Changing an antibody Fv against a Terfezia hydrophobin

The target is hydrophobin from Terfezia boudieri ATCC MYA-4762.

Target sequence: MQLLTLAALTLSLFTTLTIADLTHQPTCHTTVYTCKGNIKCCTMPLQTGGTADVAAYCSPLNMTEQGCGVLNPICCRYDAEEALTPRGFTYLGCSNPGITHL

Starting Fv, numbered sequentially along each chain: VH: EVKLLESGGGLVQPGGSLKLSCAASGFTISNYYMNWVRQAPGKGLEWIGEIKPKEGKTNYTPSLKDKFIISRDNAKNTLYLQMIKVRSEDTALYYCVREDVKTYYFDSWGQGTLVTVSA VL: QAVVTQESALTTSPGETVTLTCRSSTGAVTTANAANWVQEKPDHLFTGLIGGTSNRVPGVPARFSGSLIGDKAALTITGAQTEDEAIYFCALLIVNVTVFGGGTKLTVL

Folding the sequences together gives this model.
Amino acid sequence: MQLLTLAALTLSLFTTLTIADLTHQPTCHTTVYTCKGNIKCCTMPLQTGGTADVAAYCSPLNMTEQGCGVLNPICCRYDAEEALTPRGFTYLGCSNPGITHL
Amino acid sequence: EVKLLESGGGLVQPGGSLKLSCAASGFTISNYYMNWVRQAPGKGLEWIGEIKPKEGKTNYTPSLKDKFIISRDNAKNTLYLQMIKVRSEDTALYYCVREDVKTYYFDSWGQGTLVTVSA
Amino acid sequence: QAVVTQESALTTSPGETVTLTCRSSTGAVTTANAANWVQEKPDHLFTGLIGGTSNRVPGVPARFSGSLIGDKAALTITGAQTEDEAIYFCALLIVNVTVFGGGTKLTVL
Repeated sequence: MQLLTLAALTLSLFTTLTIADLTHQPTCHTTVYTCKGNIKCCTMPLQTGGTADVAAYCSPLNMTEQGCGVLNPICCRYDAEEALTPRGFTYLGCSNPGITHL
Repeated sequence: EVKLLESGGGLVQPGGSLKLSCAASGFTISNYYMNWVRQAPGKGLEWIGEIKPKEGKTNYTPSLKDKFIISRDNAKNTLYLQMIKVRSEDTALYYCVREDVKTYYFDSWGQGTLVTVSA
Repeated sequence: QAVVTQESALTTSPGETVTLTCRSSTGAVTTANAANWVQEKPDHLFTGLIGGTSNRVPGVPARFSGSLIGDKAALTITGAQTEDEAIYFCALLIVNVTVFGGGTKLTVL
């Protein structure tokens, strides 16, 4: 009698918590970029010291649908000049992408 | 000399389909953004979509994406616009437009080809 | 749906400086919007003028210039000529879709 009652109580609590978690999901916000070329994920922000057109220390791979994570998204032309450095790839012909939150 | 020549327009019934061509000369189309733009009678310009350089990804105005298919044949240096289940509001002049990858200007326009959708 | 807004009509005189503007419903226009300017003359003769905000197409007269003014893209004609009477369209790149404005009819009297 008490063992069946305790099992029913624990199942009810677990079911209640699961239902509450599913019905209280946060709204998703999607960041969408405007870039005619390719978005590179770079350890540095766009270099603005001399010119505003250099992407420094980037992955050679284009940004995926998962974004750049903690890296900086930089918009580079399809014909951007690429140079390999000890810290990663550097691209000439880049700019900050447009950012829109949906 | 850069030239763009559209063709394949004409009279089509509602619900029909039509494939437009744009013959390019004086440049290699896979090195540029190639665009389709239309102008309905008495209206302004409407961007239909693009095909990107190299890999050739396409992109469309969202409201039009199920109505049009952009493709190209690099061997023929020709851009295409497939029109699907046309409606009367698709009556327009259709333009092929080259866009530069460095400066992004629309630097070459074809003469346009007229599509008339009439029952 | 993003909307690009231009003046419906402007009137100027030969020799005057006139500025056409191009506004986005999504916010301030920046260089990321790669503003384009295109001229339409009769009969549906389209000529590209400016792209990437300020890059003039080769062969376009130097009196045409593109810029950002406040939150808008702008086409400035410095010393307008009678042959500049035309319809001017702007286009903005917004979320990787090109959106044309409604066009500005420029009259040169």

All structures and binding effects described here are computed predictions, not measurements.

Trial 1 is heavy-chain K102->L, replacing a CDR-H3 lysine that lies against target D79 and forms a salt bridge with it. As long as this change is included, the binder is expected to underperform the starting design, which remains the current lead. The variant has no reliable pose, but leucine cannot pair with an aspartate's charge, which probably explains the loss.

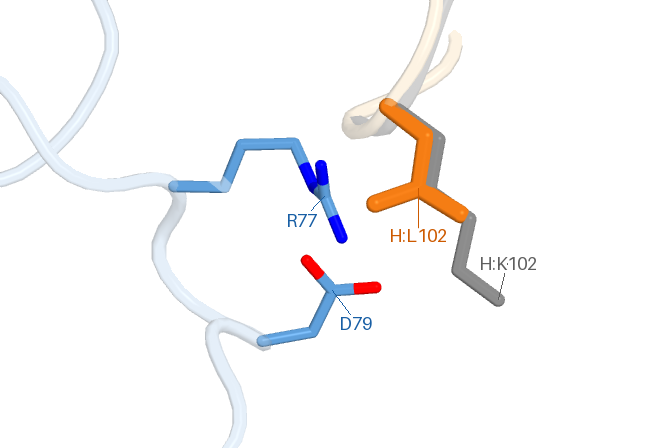
Heavy-chain K102->L overlaid on the earlier pose near target R77 and D79, with the old side chain gray, the new one orange and target residues blue. Throughout, dashed lines are the polar contacts of just the one model drawn; some don't hold up in repeat predictions, and the text doesn't count them.

Trial 2 is heavy-chain K52->Q + light-chain V95->I. The CDR-H2 lysine rests on target Y78, while the CDR-L3 valine touches target V32 and T100 and hydrogen-bonds through its backbone to target T34. With both in place, predicted binding rises, and this becomes the current lead. Isoleucine keeps the V32 and T34 contacts, and glutamine has no steady partner. Elsewhere, hydrogen bonds to the target backbone are both gained and lost, so the contacts offer no clear explanation.

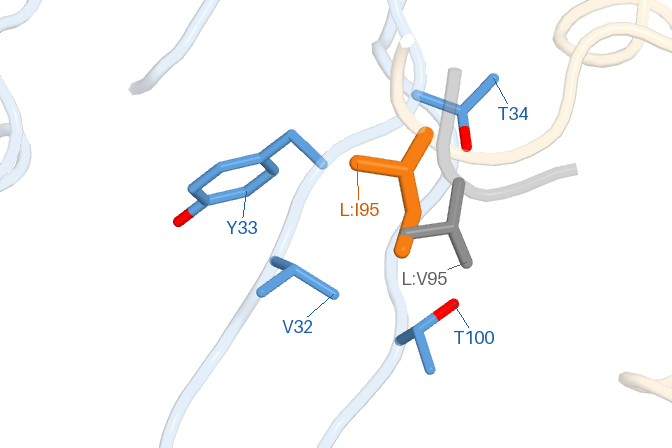
Light-chain V95->I beside target V32, Y33, T34 and T100.

Trial 3 is heavy-chain K102->T + light-chain N96->Y. In the current lead, the lysine touches target D79 and the CDR-L3 asparagine makes no consistent contact. Applied to this binder, the pair is predicted to be strongly detrimental. No dependable pose emerges. Losing the lysine may contribute, as in trial 1, but the two effects cannot be separated.

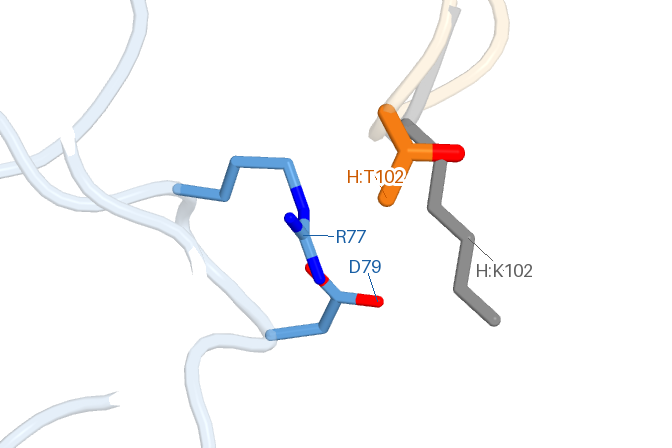
Heavy-chain K102->T overlaid on the earlier pose near target R77 and D79.

Trial 4 is heavy-chain E99->W + light-chain I95->S. The CDR-H3 glutamate forms a salt bridge with target K36, and the isoleucine contacts target V32 and T34. The model suggests that the pair leaves affinity far lower than before. The variant cannot be placed with confidence, though losing either a charge partner or nonpolar bulk could be costly.

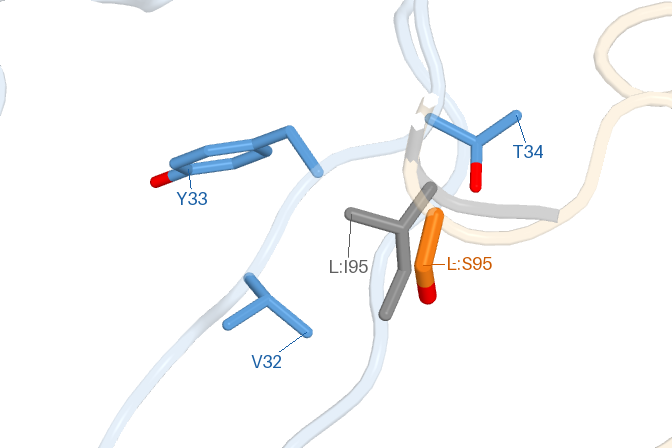
Light-chain I95->S overlaid on the earlier pose near target V32, Y33 and T34.

Trial 5 is heavy-chain Y33->K, at a CDR-H1 tyrosine lying against target K36. With this change included, the binder is predicted to trail the current lead badly. Its pose is uncertain, but trading a ring for a positive charge beside another lysine plausibly swaps packing for repulsion.

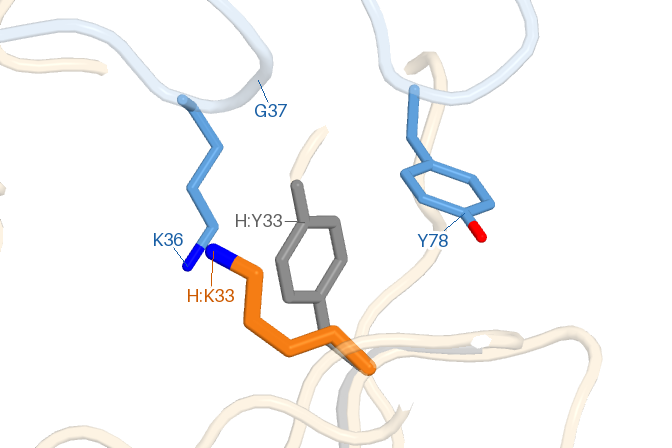
Heavy-chain Y33->K overlaid on the earlier pose near target K36, G37 and Y78.

Trial 6 is light-chain A34->Y, at a CDR-L1 alanine with no stable target contact. With tyrosine in place, predicted binding rises sharply, and the change joins the current lead. The new residue presses against target K36 and hydrogen-bonds to its backbone, apparently spanning a gap that alanine cannot. On the heavy chain, Y33 gains a bond to the target G37 backbone and K102 reaches target R77, while Y104 loses its bond to the K36 backbone.

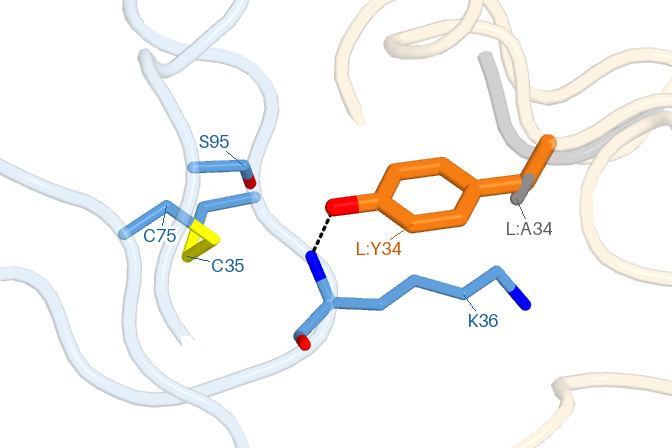
Light-chain A34->Y among target C35, K36, C75 and S95.

Trial 7 is light-chain A32->S + light-chain L93->F. The CDR-L1 alanine only grazes target T34, P97 and G98, and the CDR-L3 leucine sits against target T34 and K36. Together they are predicted to be about neutral, so neither is kept. Serine bonds to the target G98 backbone, and phenylalanine touches the same residues as leucine. Other hydrogen bonds form, but light-chain I95 loses its bond to target T34, so gains and losses may cancel.

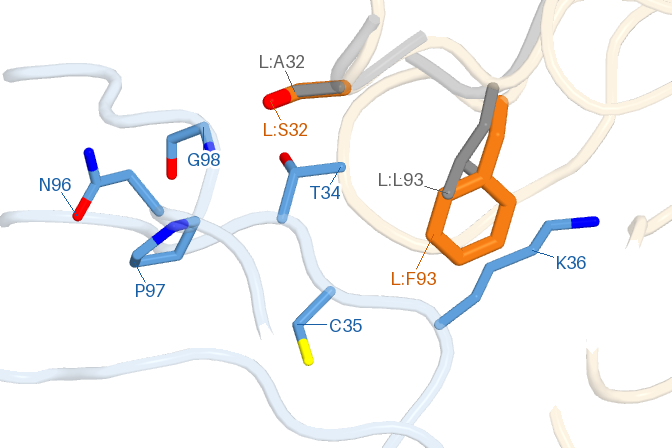
Light-chain A32->S + L93->F near target T34, K36, P97 and G98.

Trial 8 is heavy-chain Y33->H. The tyrosine now contacts target K36 and Y78 and bonds to the target G37 backbone. The model suggests that histidine leaves affinity lower than before. It retains only the Y78 contact, so the smaller, more polar ring probably covers K36 less well.

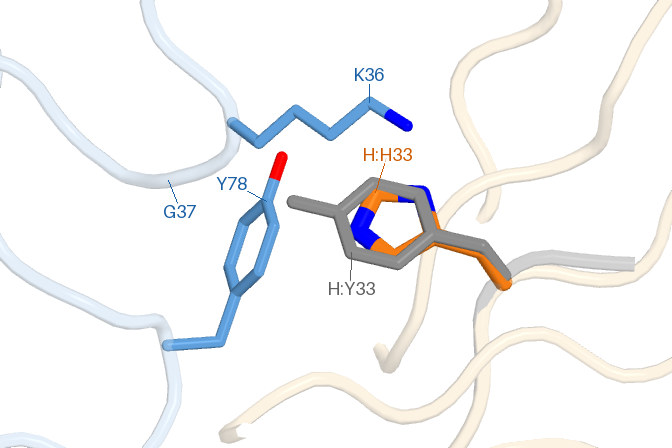
Heavy-chain Y33->H beside target K36, G37 and Y78.

Trial 9 is heavy-chain Q52->D + heavy-chain E99->W. The glutamine by now hydrogen-bonds to target Y78, and the glutamate pairs with target K36. As long as both changes are included, the binder is expected to fall far short of the current lead. Aspartate makes no steady contact, and tryptophan touches K36 without balancing its charge. Either lost polar interaction could be responsible.

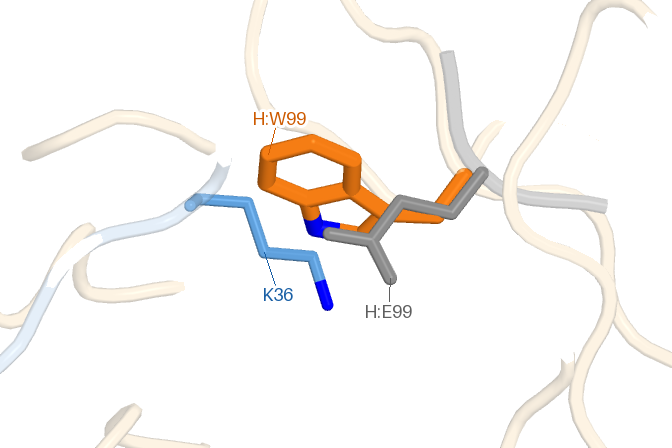
Heavy-chain E99->W beside target K36.

Trial 10 is heavy-chain Y104->A + light-chain L93->S. The CDR-H3 tyrosine lies against target K36 and R77, and the leucine against target T34 and K36. With the pair in place, modelled binding falls steeply. There is no trustworthy pose, but shrinking both side chains likely strips packing from around K36.

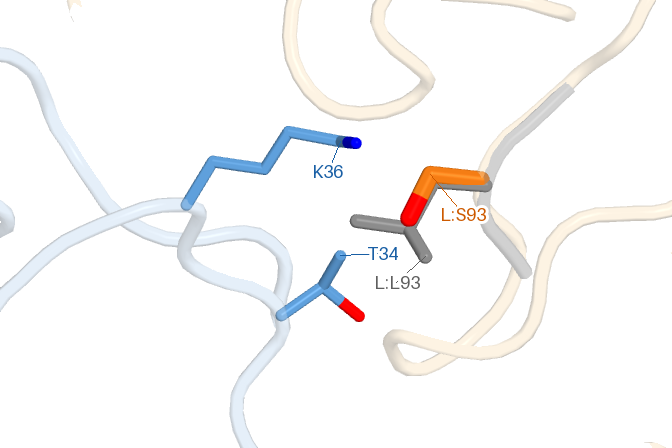
Light-chain L93->S overlaid on the earlier pose near target T34 and K36.

Trial 11 is light-chain Y34->N, replacing the tyrosine that touches target K36 and bonds to its backbone. This is predicted to be detrimental to binding. Asparagine hardly reaches K36, and heavy-chain Y33 loses its bond to target G37. A polar group seems insufficient without tyrosine's length and ring.

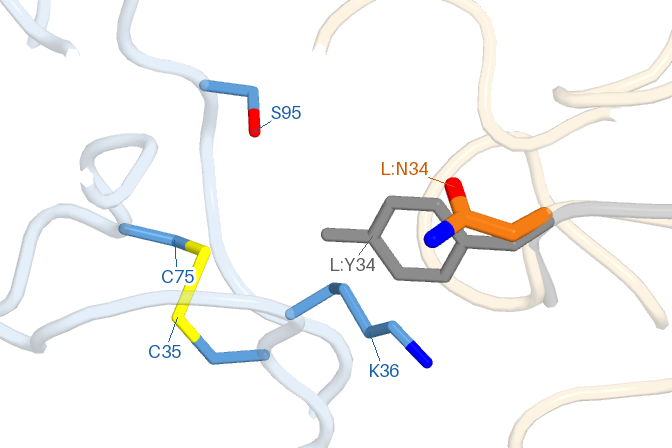
Light-chain Y34->N among target C35, K36, C75 and S95.

Trial 12 is heavy-chain Y33->F, at the tyrosine contacting target K36, Y78 and the G37 backbone. The model suggests that this leaves affinity about where it was, and the current lead stands. Phenylalanine keeps the packing without the G37 bond, while heavy-chain Y104 regains its bond to the K36 backbone. Taken with the lysine and histidine variants, this implies that the six-membered ring matters more than the hydroxyl.

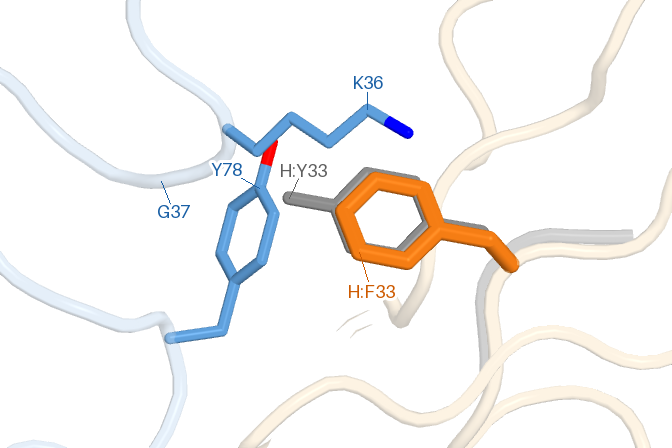
Heavy-chain Y33->F beside target K36, G37 and Y78.

Trial 13 is heavy-chain V101->I + light-chain Y34->D. The CDR-H3 valine touches target D79, and the tyrosine holds target K36. With both included, the binder is predicted to underperform the current lead by a wide margin. Isoleucine still touches D79, whereas aspartate only brushes K36 despite its opposite charge. The missing tyrosine is the likelier cause, given trial 11, though isoleucine is never tested alone.

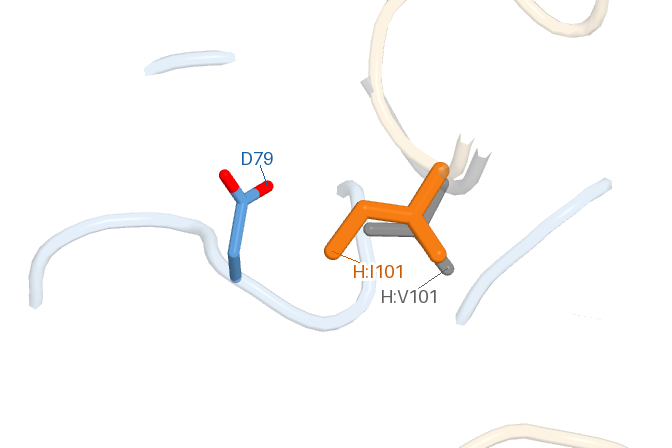
Heavy-chain V101->I beside target D79.

Trial 14 is heavy-chain K102->D. The lysine bridges to target D79 while lying against the like-charged target R77. With aspartate in place, predicted binding falls sharply. The pairing reverses, giving a salt bridge to R77 and a like charge beside D79. Heavy-chain Y33 and Q52 also lose contact with target Y78, suggesting that the new bridge comes at the expense of the wider fit.

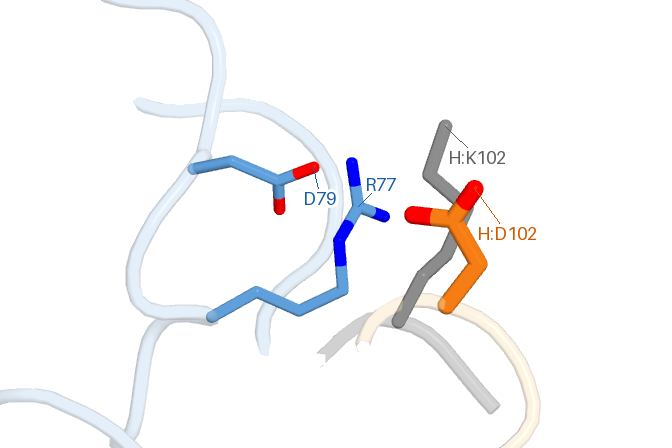
Heavy-chain K102->D beside target R77 and D79.

Trial 15 is light-chain L93->F + light-chain N96->Y. The leucine touches target T34 and K36, and the asparagine has no regular partner. Applied to this binder, the pair is predicted to be strongly beneficial, and both enter the current lead. Phenylalanine lies against target C35 and K36, while tyrosine rests on T34 and bonds to the backbone of target Y33 and C35. Light-chain I95 trades its T34 hydrogen bond for packing. Broader contact with this target strand probably explains the gain. Neither change earns sole credit, since each appears without benefit in another pairing (trials 3 and 7).

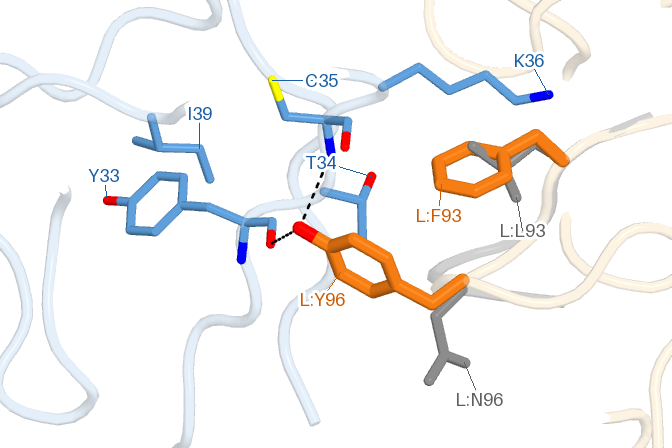
Light-chain L93->F + N96->Y near target Y33, T34, C35, K36 and I39.

Trial 16 is light-chain Y34->G + light-chain F93->L. Both rings touch target K36, with the tyrosine bonding to its backbone and the phenylalanine also meeting target C35. The model suggests that the pair leaves affinity much lower than before. No clear pose results, but removing both rings presumably leaves K36 poorly enclosed.

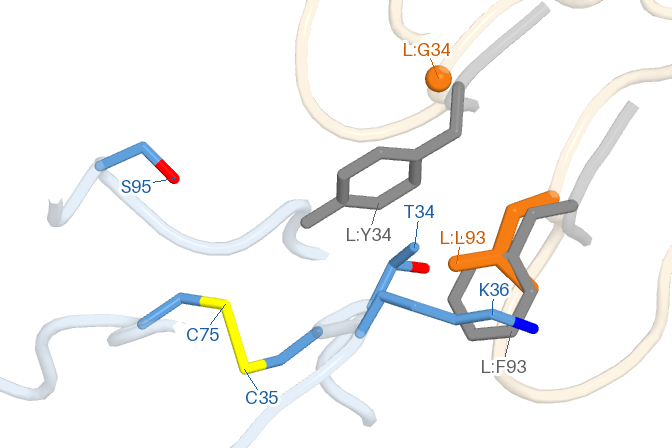
Light-chain Y34->G + F93->L overlaid on the earlier pose near target T34, C35 and K36.

Trial 17 is heavy-chain K102->F + light-chain F93->L. The lysine contacts target R77 and D79, and the phenylalanine target C35 and K36. As long as both changes are included, the binder is expected to lag far behind the current lead. The new heavy-chain ring touches D79 without a salt bridge, and leucine contacts target T34 and K36. Heavy-chain Y33, V101 and Y104 also lose contacts. The missing charge fits the other K102 variants, but the leucine may share the blame.

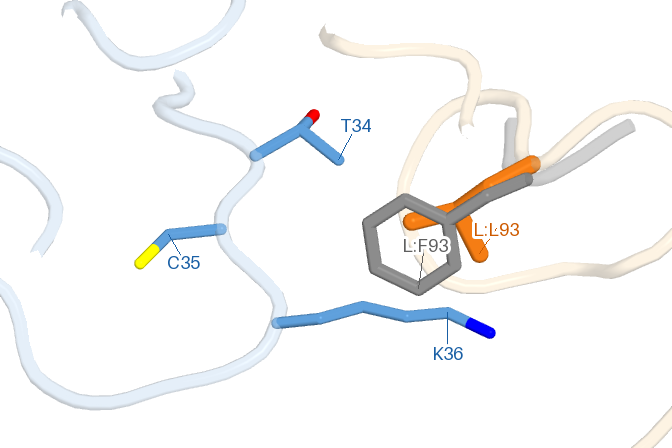
Light-chain F93->L beside target T34, C35 and K36.

The best design overall comes from trial 15 and carries heavy-chain K52->Q with light-chain A34->Y + L93->F + V95->I + N96->Y. It is predicted to bind far better than the start, with a confidently modelled interface.

Final sequence: VH: EVKLLESGGGLVQPGGSLKLSCAASGFTISNYYMNWVRQAPGKGLEWIGEIQPKEGKTNYTPSLKDKFIISRDNAKNTLYLQMIKVRSEDTALYYCVREDVKTYYFDSWGQGTLVTVSA VL: QAVVTQESALTTSPGETVTLTCRSSTGAVTTANYANWVQEKPDHLFTGLIGGTSNRVPGVPARFSGSLIGDKAALTITGAQTEDEAIYFCALFIIYVTVFGGGTKLTVL

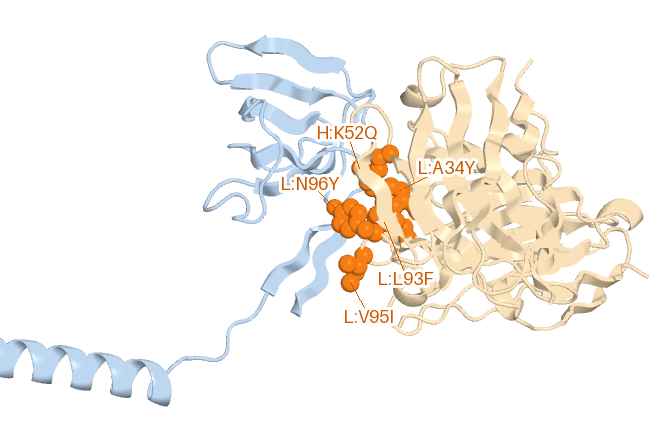
The final complex, with the target pale blue, the binder pale orange and side chains that differ from the start as orange spheres.

The predictions favor a binder that surrounds target K36 with aromatic rings and gives it a charge partner. The clearest evidence is for tyrosine at light-chain 34 and tyrosine or phenylalanine at heavy-chain 33. Heavy-chain E99 supplies the charge and heavy-chain Y104 another ring, although both are tested only in paired changes. Along target residues 33 to 36, the predictions favor light-chain F93 and Y96 together, with light-chain I95 adding nonpolar contact. Heavy-chain Q52 and P53 meet target Y78, and lysine at heavy-chain 102 is preferred opposite target D79 despite the nearby target R77. The predictions argue against replacing that lysine, putting lysine or histidine at heavy-chain 33, or swapping the rings around K36 for short side chains, even an oppositely charged one.